# Nanobody mutations against a hemerythrin-like protein

The target is a bacterial hemerythrin-like domain-containing protein.

Target sequence: MALLNWNDNLSVRIPSIDEQHKVLINMINSLQDAMSSGDSRAVLGDIFDGLLKYTDQHFTYEEALFAEHGYPETEDHTREHKAFVSKVTDLHKQFTGSSNFMIGVDVMKFLTDWLVNHIQGVDAKYSDHLLSKGVR

Starting nanobody (the binder, numbered sequentially): QVQLQESGGGLVQAGGSLRLSCAASGYTFSPNMMGWYRQAPGKEREFVAAINYRGGTDYADSVKGRFTISRDNAKNTVYLQMNSLKPEDTAVYYCAAVYVENLRKAYWGQGTQVTVSS

Backbone model:
Amino acid sequence: MALLNWNDNLSVRIPSIDEQHKVLINMINSLQDAMSSGDSRAVLGDIFDGLLKYTDQHFTYEEALFAEHGYPETEDHTREHKAFVSKVTDLHKQFTGSSNFMIGVDVMKFLTDWLVNHIQGVDAKYSDHLLSKGVR
Amino acid sequence: QVQLQESGGGLVQAGGSLRLSCAASGYTFSPNMMGWYRQAPGKEREFVAAINYRGGTDYADSVKGRFTISRDNAKNTVYLQMNSLKPEDTAVYYCAAVYVENLRKAYWGQGTQVTVSS
């Protein structure tokens, strides 16, 4: 069962960014599917690693746009990215260092809550600015 | 409403054995993951053992080779066979379960006391 589904309410009206958000949603759903199927810790770790790498690329993409186009809230937005990286890095260490399945519960709760809140609450704020600069 | 009921705790001499049981009720489907945690006085709750619905098992290093987790899918019950018990195993043992309907939520039993005398 997919934990998250893309819908147009999640759009920030910038196709390049919407596509990256869809990839993140799919990666979170892949982690959920692997957990539901009882896949090995190695498989779960590989999926989690891929999610972290893609998230870093996504944040880099957004931050490059902020720098190129002078987004006024860059520092606040970057602070949100750093907070996410700090929390997910801690969860990743716990996940790879232990068979404790409550860490998986914490991971899924954090990822799903964060992604939706970030897209709708934080990423949506840059839409008007970046669109006014011609970003697509 | 999901309920987890532990049983089988008690007092045992070092080197002895106990078998804990945990029955899960309240959902139509079996839990995706079941397991055991323990908490000694003044310490944080720690992971002991887990079993997924396909029978895959994991153990904390401190109990490997001494404890065995198993599962009866027809009864939605998980067991923890504890052999070669040590005073350091003294704790309240908690059953926990996670269901596929919400992997973001865990359910806990009320705990059963295991006391290992030296």

Nothing here is measured experimentally: all structures and binding effects are computational predictions.

## CDR1 and CDR2

Does a design with G35S, Y53F and R54A outperform the baseline, meaning the best design so far?

Result: No, it is predicted to underperform by far, with no reliable pose. In the baseline, the binder's Gly35 grazes target Phe101, Tyr53 rests against target Ser37, and Arg54 hydrogen-bonds to that serine's backbone. Alanine cannot supply this bond, but the three effects cannot be separated.

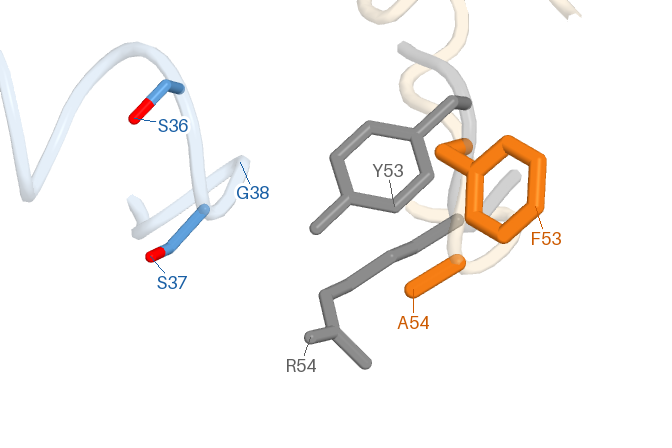
Y53F and R54A near target Ser36, Ser37 and Gly38, with old side chains gray, new ones orange and target residues blue. Only one of the repeated predictions is pictured each time, with dashes for its possible hydrogen bonds; the text counts only contacts that most of the models share.

Can N52P be regarded as beneficial for engaging the target?

Result: No, it is predicted to be inconsequential. The binder's Asn52 hydrogen-bonds to the backbone of target Gly38, whereas proline makes no lasting contact. Neighboring Tyr53 and Arg54 also lose their contacts with target Ser37. The contacts do not explain why these losses are tolerated.

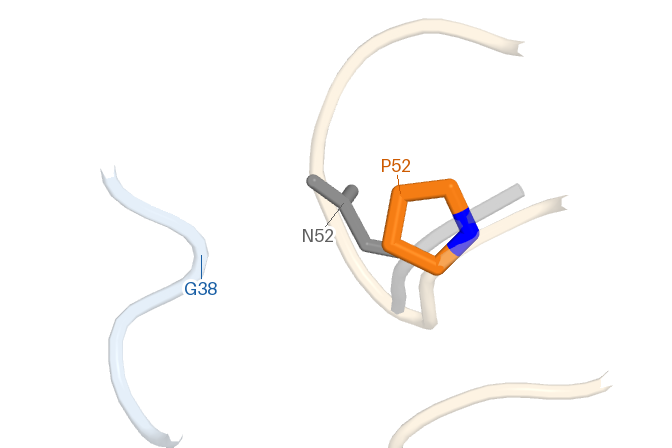
N52P near target Gly38.

## CDR3 and CDR2

Will A106Y let the binder engage the target more strongly?

Result: Yes, far more strongly in the prediction, and this design becomes the baseline. Ala106, in CDR3, contacts only target Met102. Tyrosine lies against target Met102, Val105 and Asp106, hydrogen-bonding to Asp106 and the Met102 backbone. Its ring and hydroxyl probably suit this partly nonpolar, partly polar stretch of helix.

Elsewhere, the binder's Met33 gains contact with target Met35 and Met102, and Ala50 with Met102. Binder Asn32 stops packing against target Ser36, and Tyr37 lets go of target Asn100.

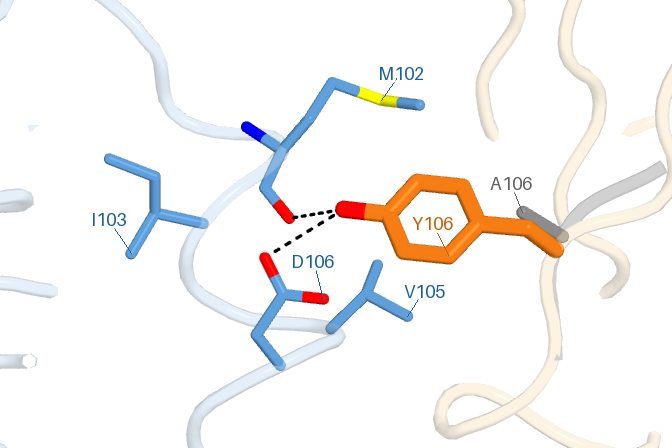
A106Y near target Met102, Val105 and Asp106.

How does a design with Y53W, D58G and R104Q stack up against the baseline?

Result: Far behind it in predicted binding, with no dependable pose. The binder's Tyr53 rests on target Ser37 and bonds to its backbone. Asp58 forms a salt bridge with target Arg41 and contacts the Ser99–Phe101 stretch, while Arg104 lies against target Leu3, Met108, Lys109 and Thr112. Losing aspartate's charge is a plausible cause, though the bulkier tryptophan and shorter glutamine may contribute.

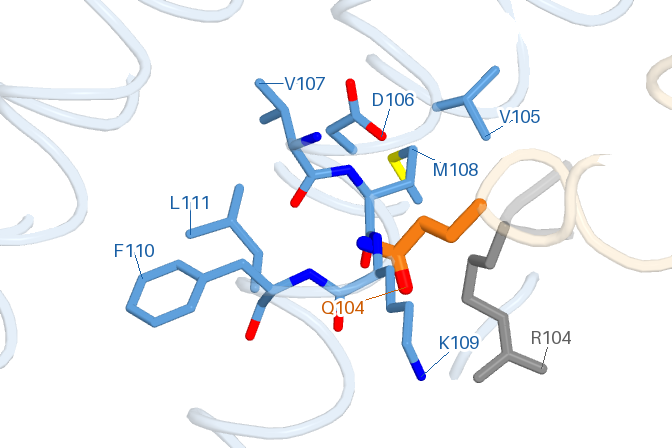
R104Q, overlaid on the baseline pose, near target Met108 and Lys109.

Is a design with R54Y, A96P and R104N predicted to be the better binder?

Result: No, it is predicted to be far worse, and its placement is uncertain. The binder's Arg54 bonds to the target's Ser37 backbone and touches Gly38, while Ala96 only brushes target Met102. Proline may distort the base of CDR3, and asparagine lacks Arg104's reach across target Met108, Lys109 and Thr112. No single mutation can be blamed.

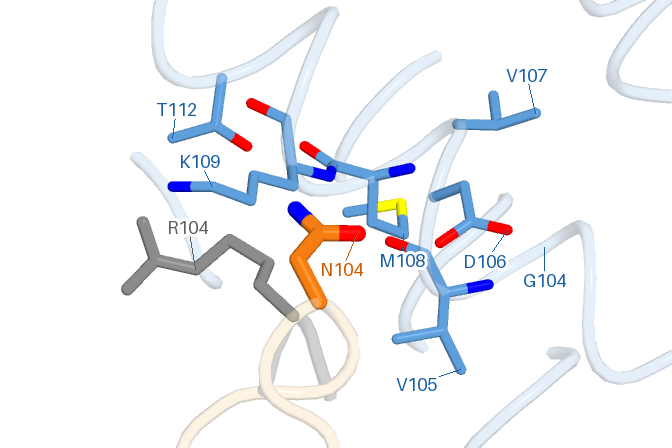
R104N, overlaid on the baseline pose, near target Met108, Lys109 and Thr112.

## Around the target's Phe101 and Val105

Does the A50L design outperform the baseline?

Result: No, it is predicted to underperform badly, without a credible pose. The binder's Ala50, in CDR2, sits against target Phe101 and Met102. Leucine is also nonpolar, so its extra bulk is the likely problem in a snug space.

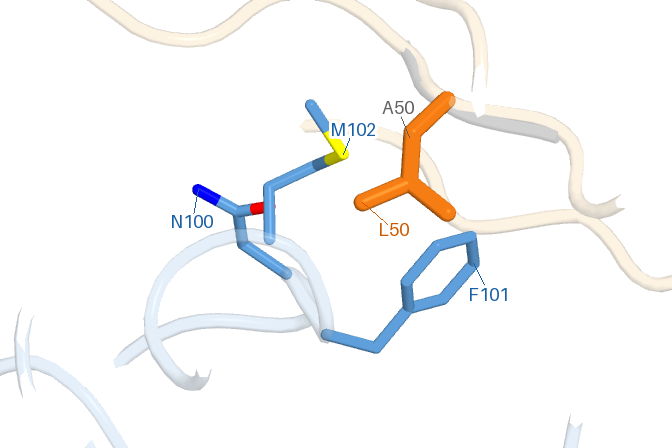
A50L, overlaid on the baseline pose, near target Phe101 and Met102.

Can A50P, V98T and R104Y together be regarded as beneficial?

Result: No, they are predicted to be highly detrimental, leaving no reliable pose. Proline replaces the binder's alanine beside target Phe101 and Met102, and may strain the backbone. Threonine adds a hydroxyl where Val98 makes a nonpolar contact with target Val105. Tyrosine replaces the flexible Arg104 along target Met108 and Lys109. Any of these could contribute.

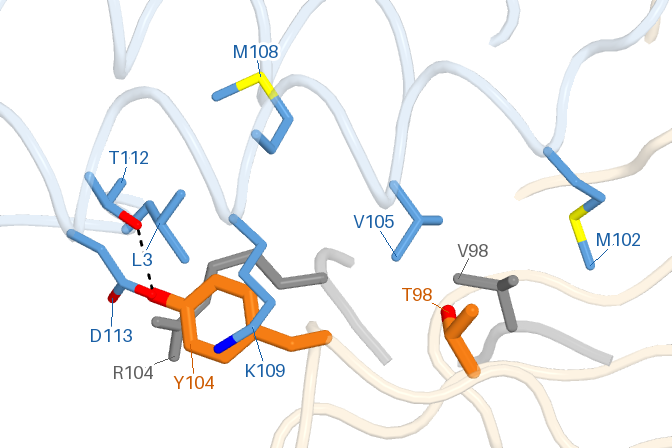
R104Y and V98T near target Val105, Met108, Lys109 and Thr112.

Will D58A let the binder engage the target more strongly?

Result: No, far less strongly in the prediction, and no convincing pose emerges. The binder's Asp58 pairs with target Arg41, hydrogen-bonds to the Phe101 backbone and nestles against Ser99, Asn100 and Phe101. Alanine can make neither the salt bridge nor a side-chain hydrogen bond. This suggests that the carboxylate is an anchor, consistent with the earlier design containing D58G.

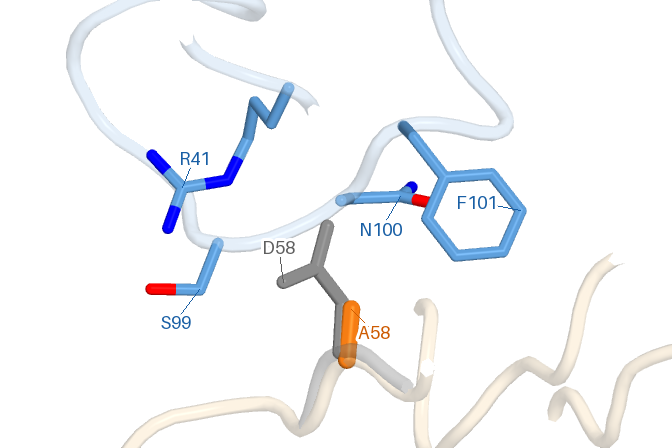
D58A, overlaid on the baseline pose, near target Arg41, Ser99, Asn100 and Phe101.

## The CDR3 loop

How does the K105R design stack up against the baseline?

Result: Roughly level in predicted binding, so the binder keeps Lys105. Both side chains are positively charged and only skim target Val105, so the swap probably changes little that the target encounters.

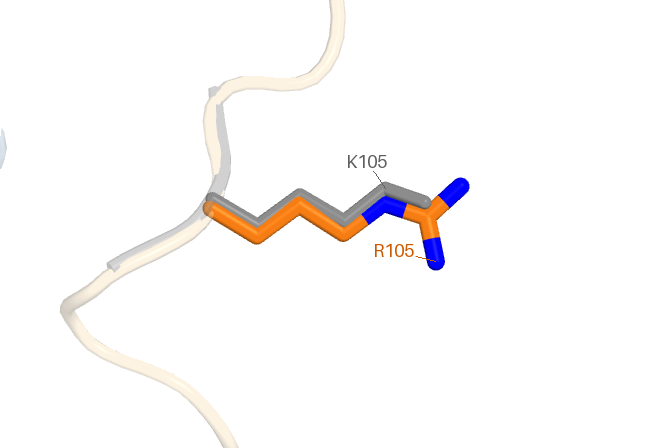
K105R, with no target residue close enough to draw.

Is the V100R design predicted to be the better binder?

Result: Yes, it is predicted to be better, and it becomes the baseline. The binder's Val100 simply rests against target Ser36, whereas arginine hydrogen-bonds to it. A hydrogen-bond donor seems a better partner for this polar residue than a short hydrocarbon.

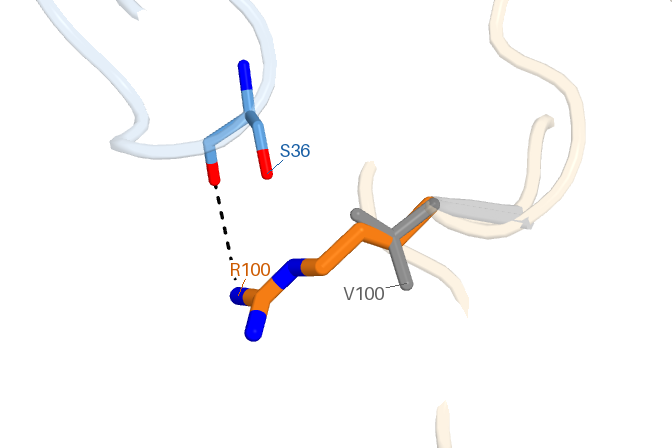
V100R near target Ser36.

## CDR2 and CDR3 beside the target's helices and loops

Does the T57V design outperform the baseline?

Result: No, they are predicted to perform alike, and Thr57 stays. At this CDR2 position, threonine and the similarly shaped valine both merely graze target Phe101, so the hydroxyl appears to matter little.

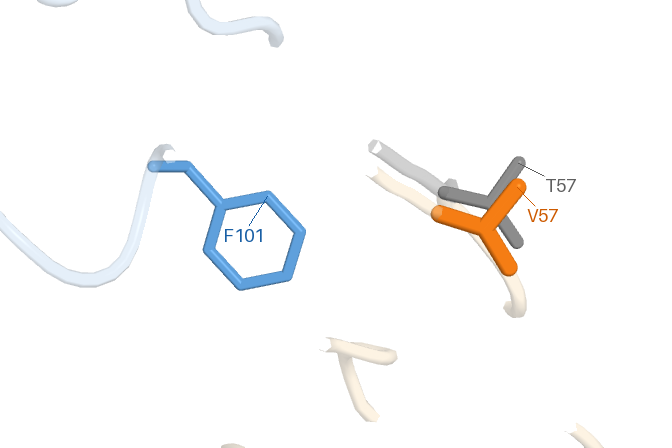
T57V near target Phe101.

Can I51L, V98L and R100Y together be regarded as beneficial?

Result: No, they are predicted to be strongly detrimental, with no trustworthy pose. The binder's Ile51 is only marginally in contact with target Phe101, but Val98 sits against target Val105 and Arg100 bonds to target Ser36. Leucine may crowd the valine contact, and tyrosine may not reproduce arginine's bond. Neither effect is isolated.

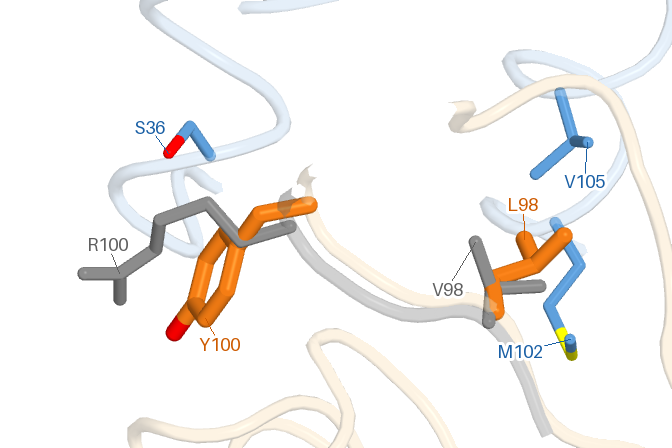
R100Y and V98L, overlaid on the baseline pose, near target Ser36, Met102 and Val105.

Will Y53V, R54K and Y59H let the binder engage the target more strongly?

Result: Yes, more strongly in the prediction, and all three enter the baseline. The binder's Tyr53 has no persistent contact by this stage, and valine just brushes target Ser36, Ser37 and Gly38. Like Arg54, Lys54 lies against target Ser37 and Gly38, but it adds a hydrogen bond to the Ser37 backbone and a salt bridge with Asp39. His59, like tyrosine, hardly reaches target Ser99. The new charge pair is an appealing explanation, although credit belongs to the combination.

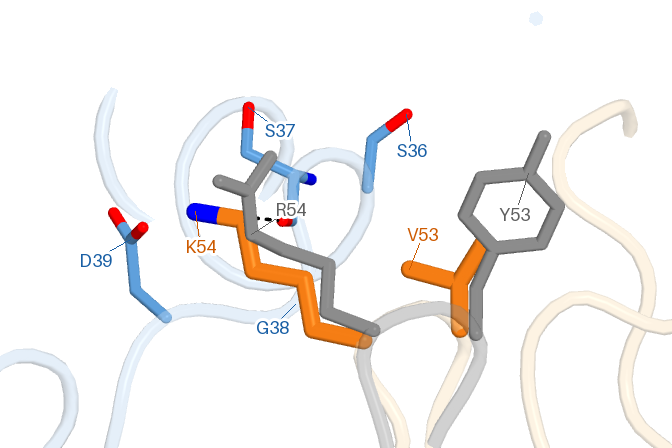
R54K and Y53V near target Ser36, Ser37, Gly38 and Asp39.

## CDR2 and the target's loops

How does the N52D design stack up against the baseline?

Result: Behind it in predicted binding. The binder's Asn52 touches target Gly38 and Phe101 and hydrogen-bonds to the Gly38 backbone. Aspartate keeps only the Phe101 contact, and binder Lys54 stops packing against target Ser37. Aspartate lacks the amide's donor group, and its charge may sit poorly near target Asp39.

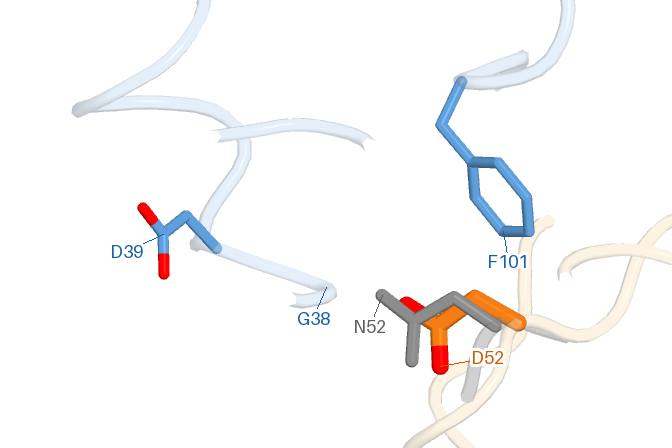
N52D near target Gly38, Asp39 and Phe101.

Is the N52S design predicted to be the better binder?

Result: No, it is predicted to be worse. Serine also keeps target Phe101 and loses Gly38, perhaps because it is too short. The Gly38 bond may help in this baseline, but it cannot be the whole explanation, since N52P loses it without penalty in the starting design.

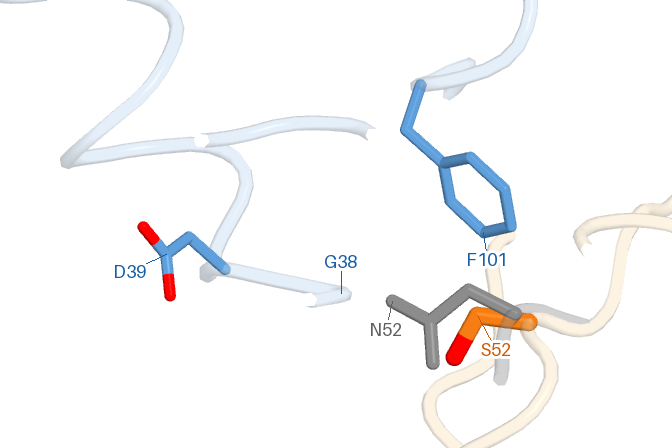
N52S near target Gly38, Asp39 and Phe101.

Does the H59K design outperform the baseline?

Result: No, they are predicted to perform alike, so His59 remains. Both side chains have only glancing contact with target Ser99. The binder's framework residue Lys64 loses its hydrogen bond to that serine, apparently at little cost.

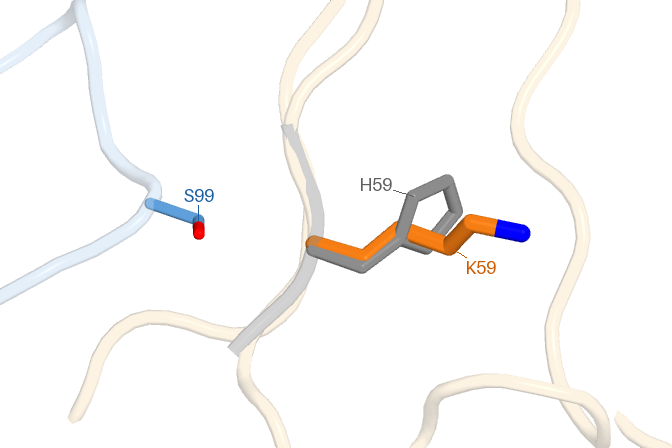
H59K near target Ser99.

Can I51L alone be regarded as beneficial?

Result: No, it is predicted to be inconsequential, and Ile51 stays. Both isomers only graze target Phe101, although binder Met33 loses contact with target Met35. This suggests that the earlier three-mutation design containing I51L suffers mainly from V98L, R100Y or both.

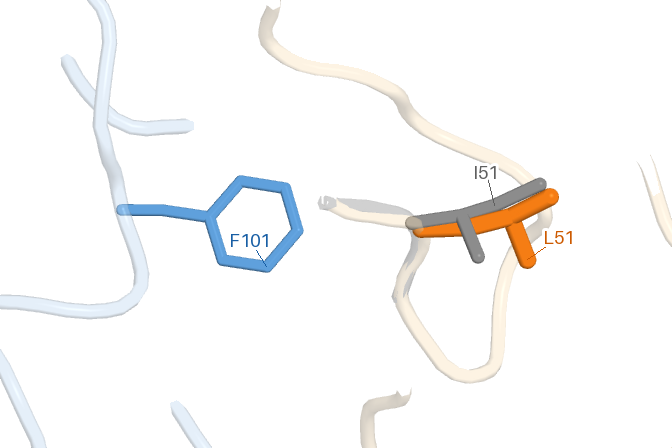
I51L near target Phe101.

## What this target wants from a binder

The best design carries Y53V, R54K, Y59H, V100R and A106Y. It is predicted to bind far better than the starting nanobody, with a confidently modelled interface.

Final sequence: QVQLQESGGGLVQAGGSLRLSCAASGYTFSPNMMGWYRQAPGKEREFVAAINVKGGTDHADSVKGRFTISRDNAKNTVYLQMNSLKPEDTAVYYCAAVYRENLRKYYWGQGTQVTVSS

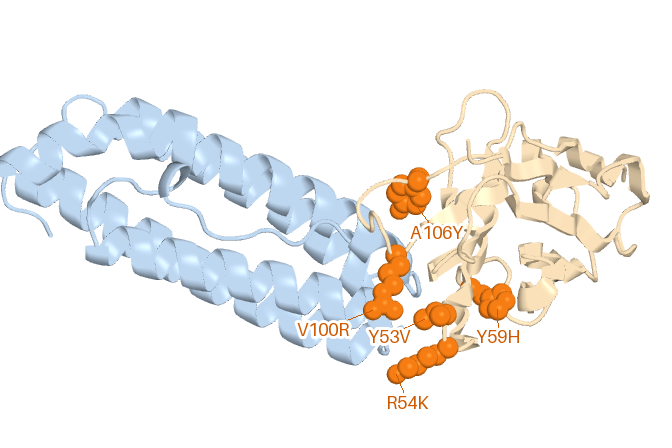
The whole final complex, with the target pale blue, the binder pale orange and side chains that differ from the start shown as orange spheres.

The predictions favor nonpolar cover for the target's Phe101, Met102 and Val105, supplied by the binder's Met33, a small Ala50 and Val98. Tyrosine at binder position 106 extends that cover and hydrogen-bonds to target Asp106, giving the largest gain from a single mutation.

Around this patch, they favor matched polar groups: the binder's Asp58 opposite target Arg41, Arg100 at target Ser36, Asn52 at the target's Gly38 backbone, and Lys54 by target Asp39. The lysine's benefit is seen only in combination. The binder's long Arg104 spans target Met108, Lys109 and Thr112, but is never replaced on its own.

The predictions argue against leucine's bulk at binder position 50, removing the carboxylate at 58, and aspartate or serine at 52. The substitutions tried singly at the marginal binder positions 51, 57, 59 and 105 make little predicted difference.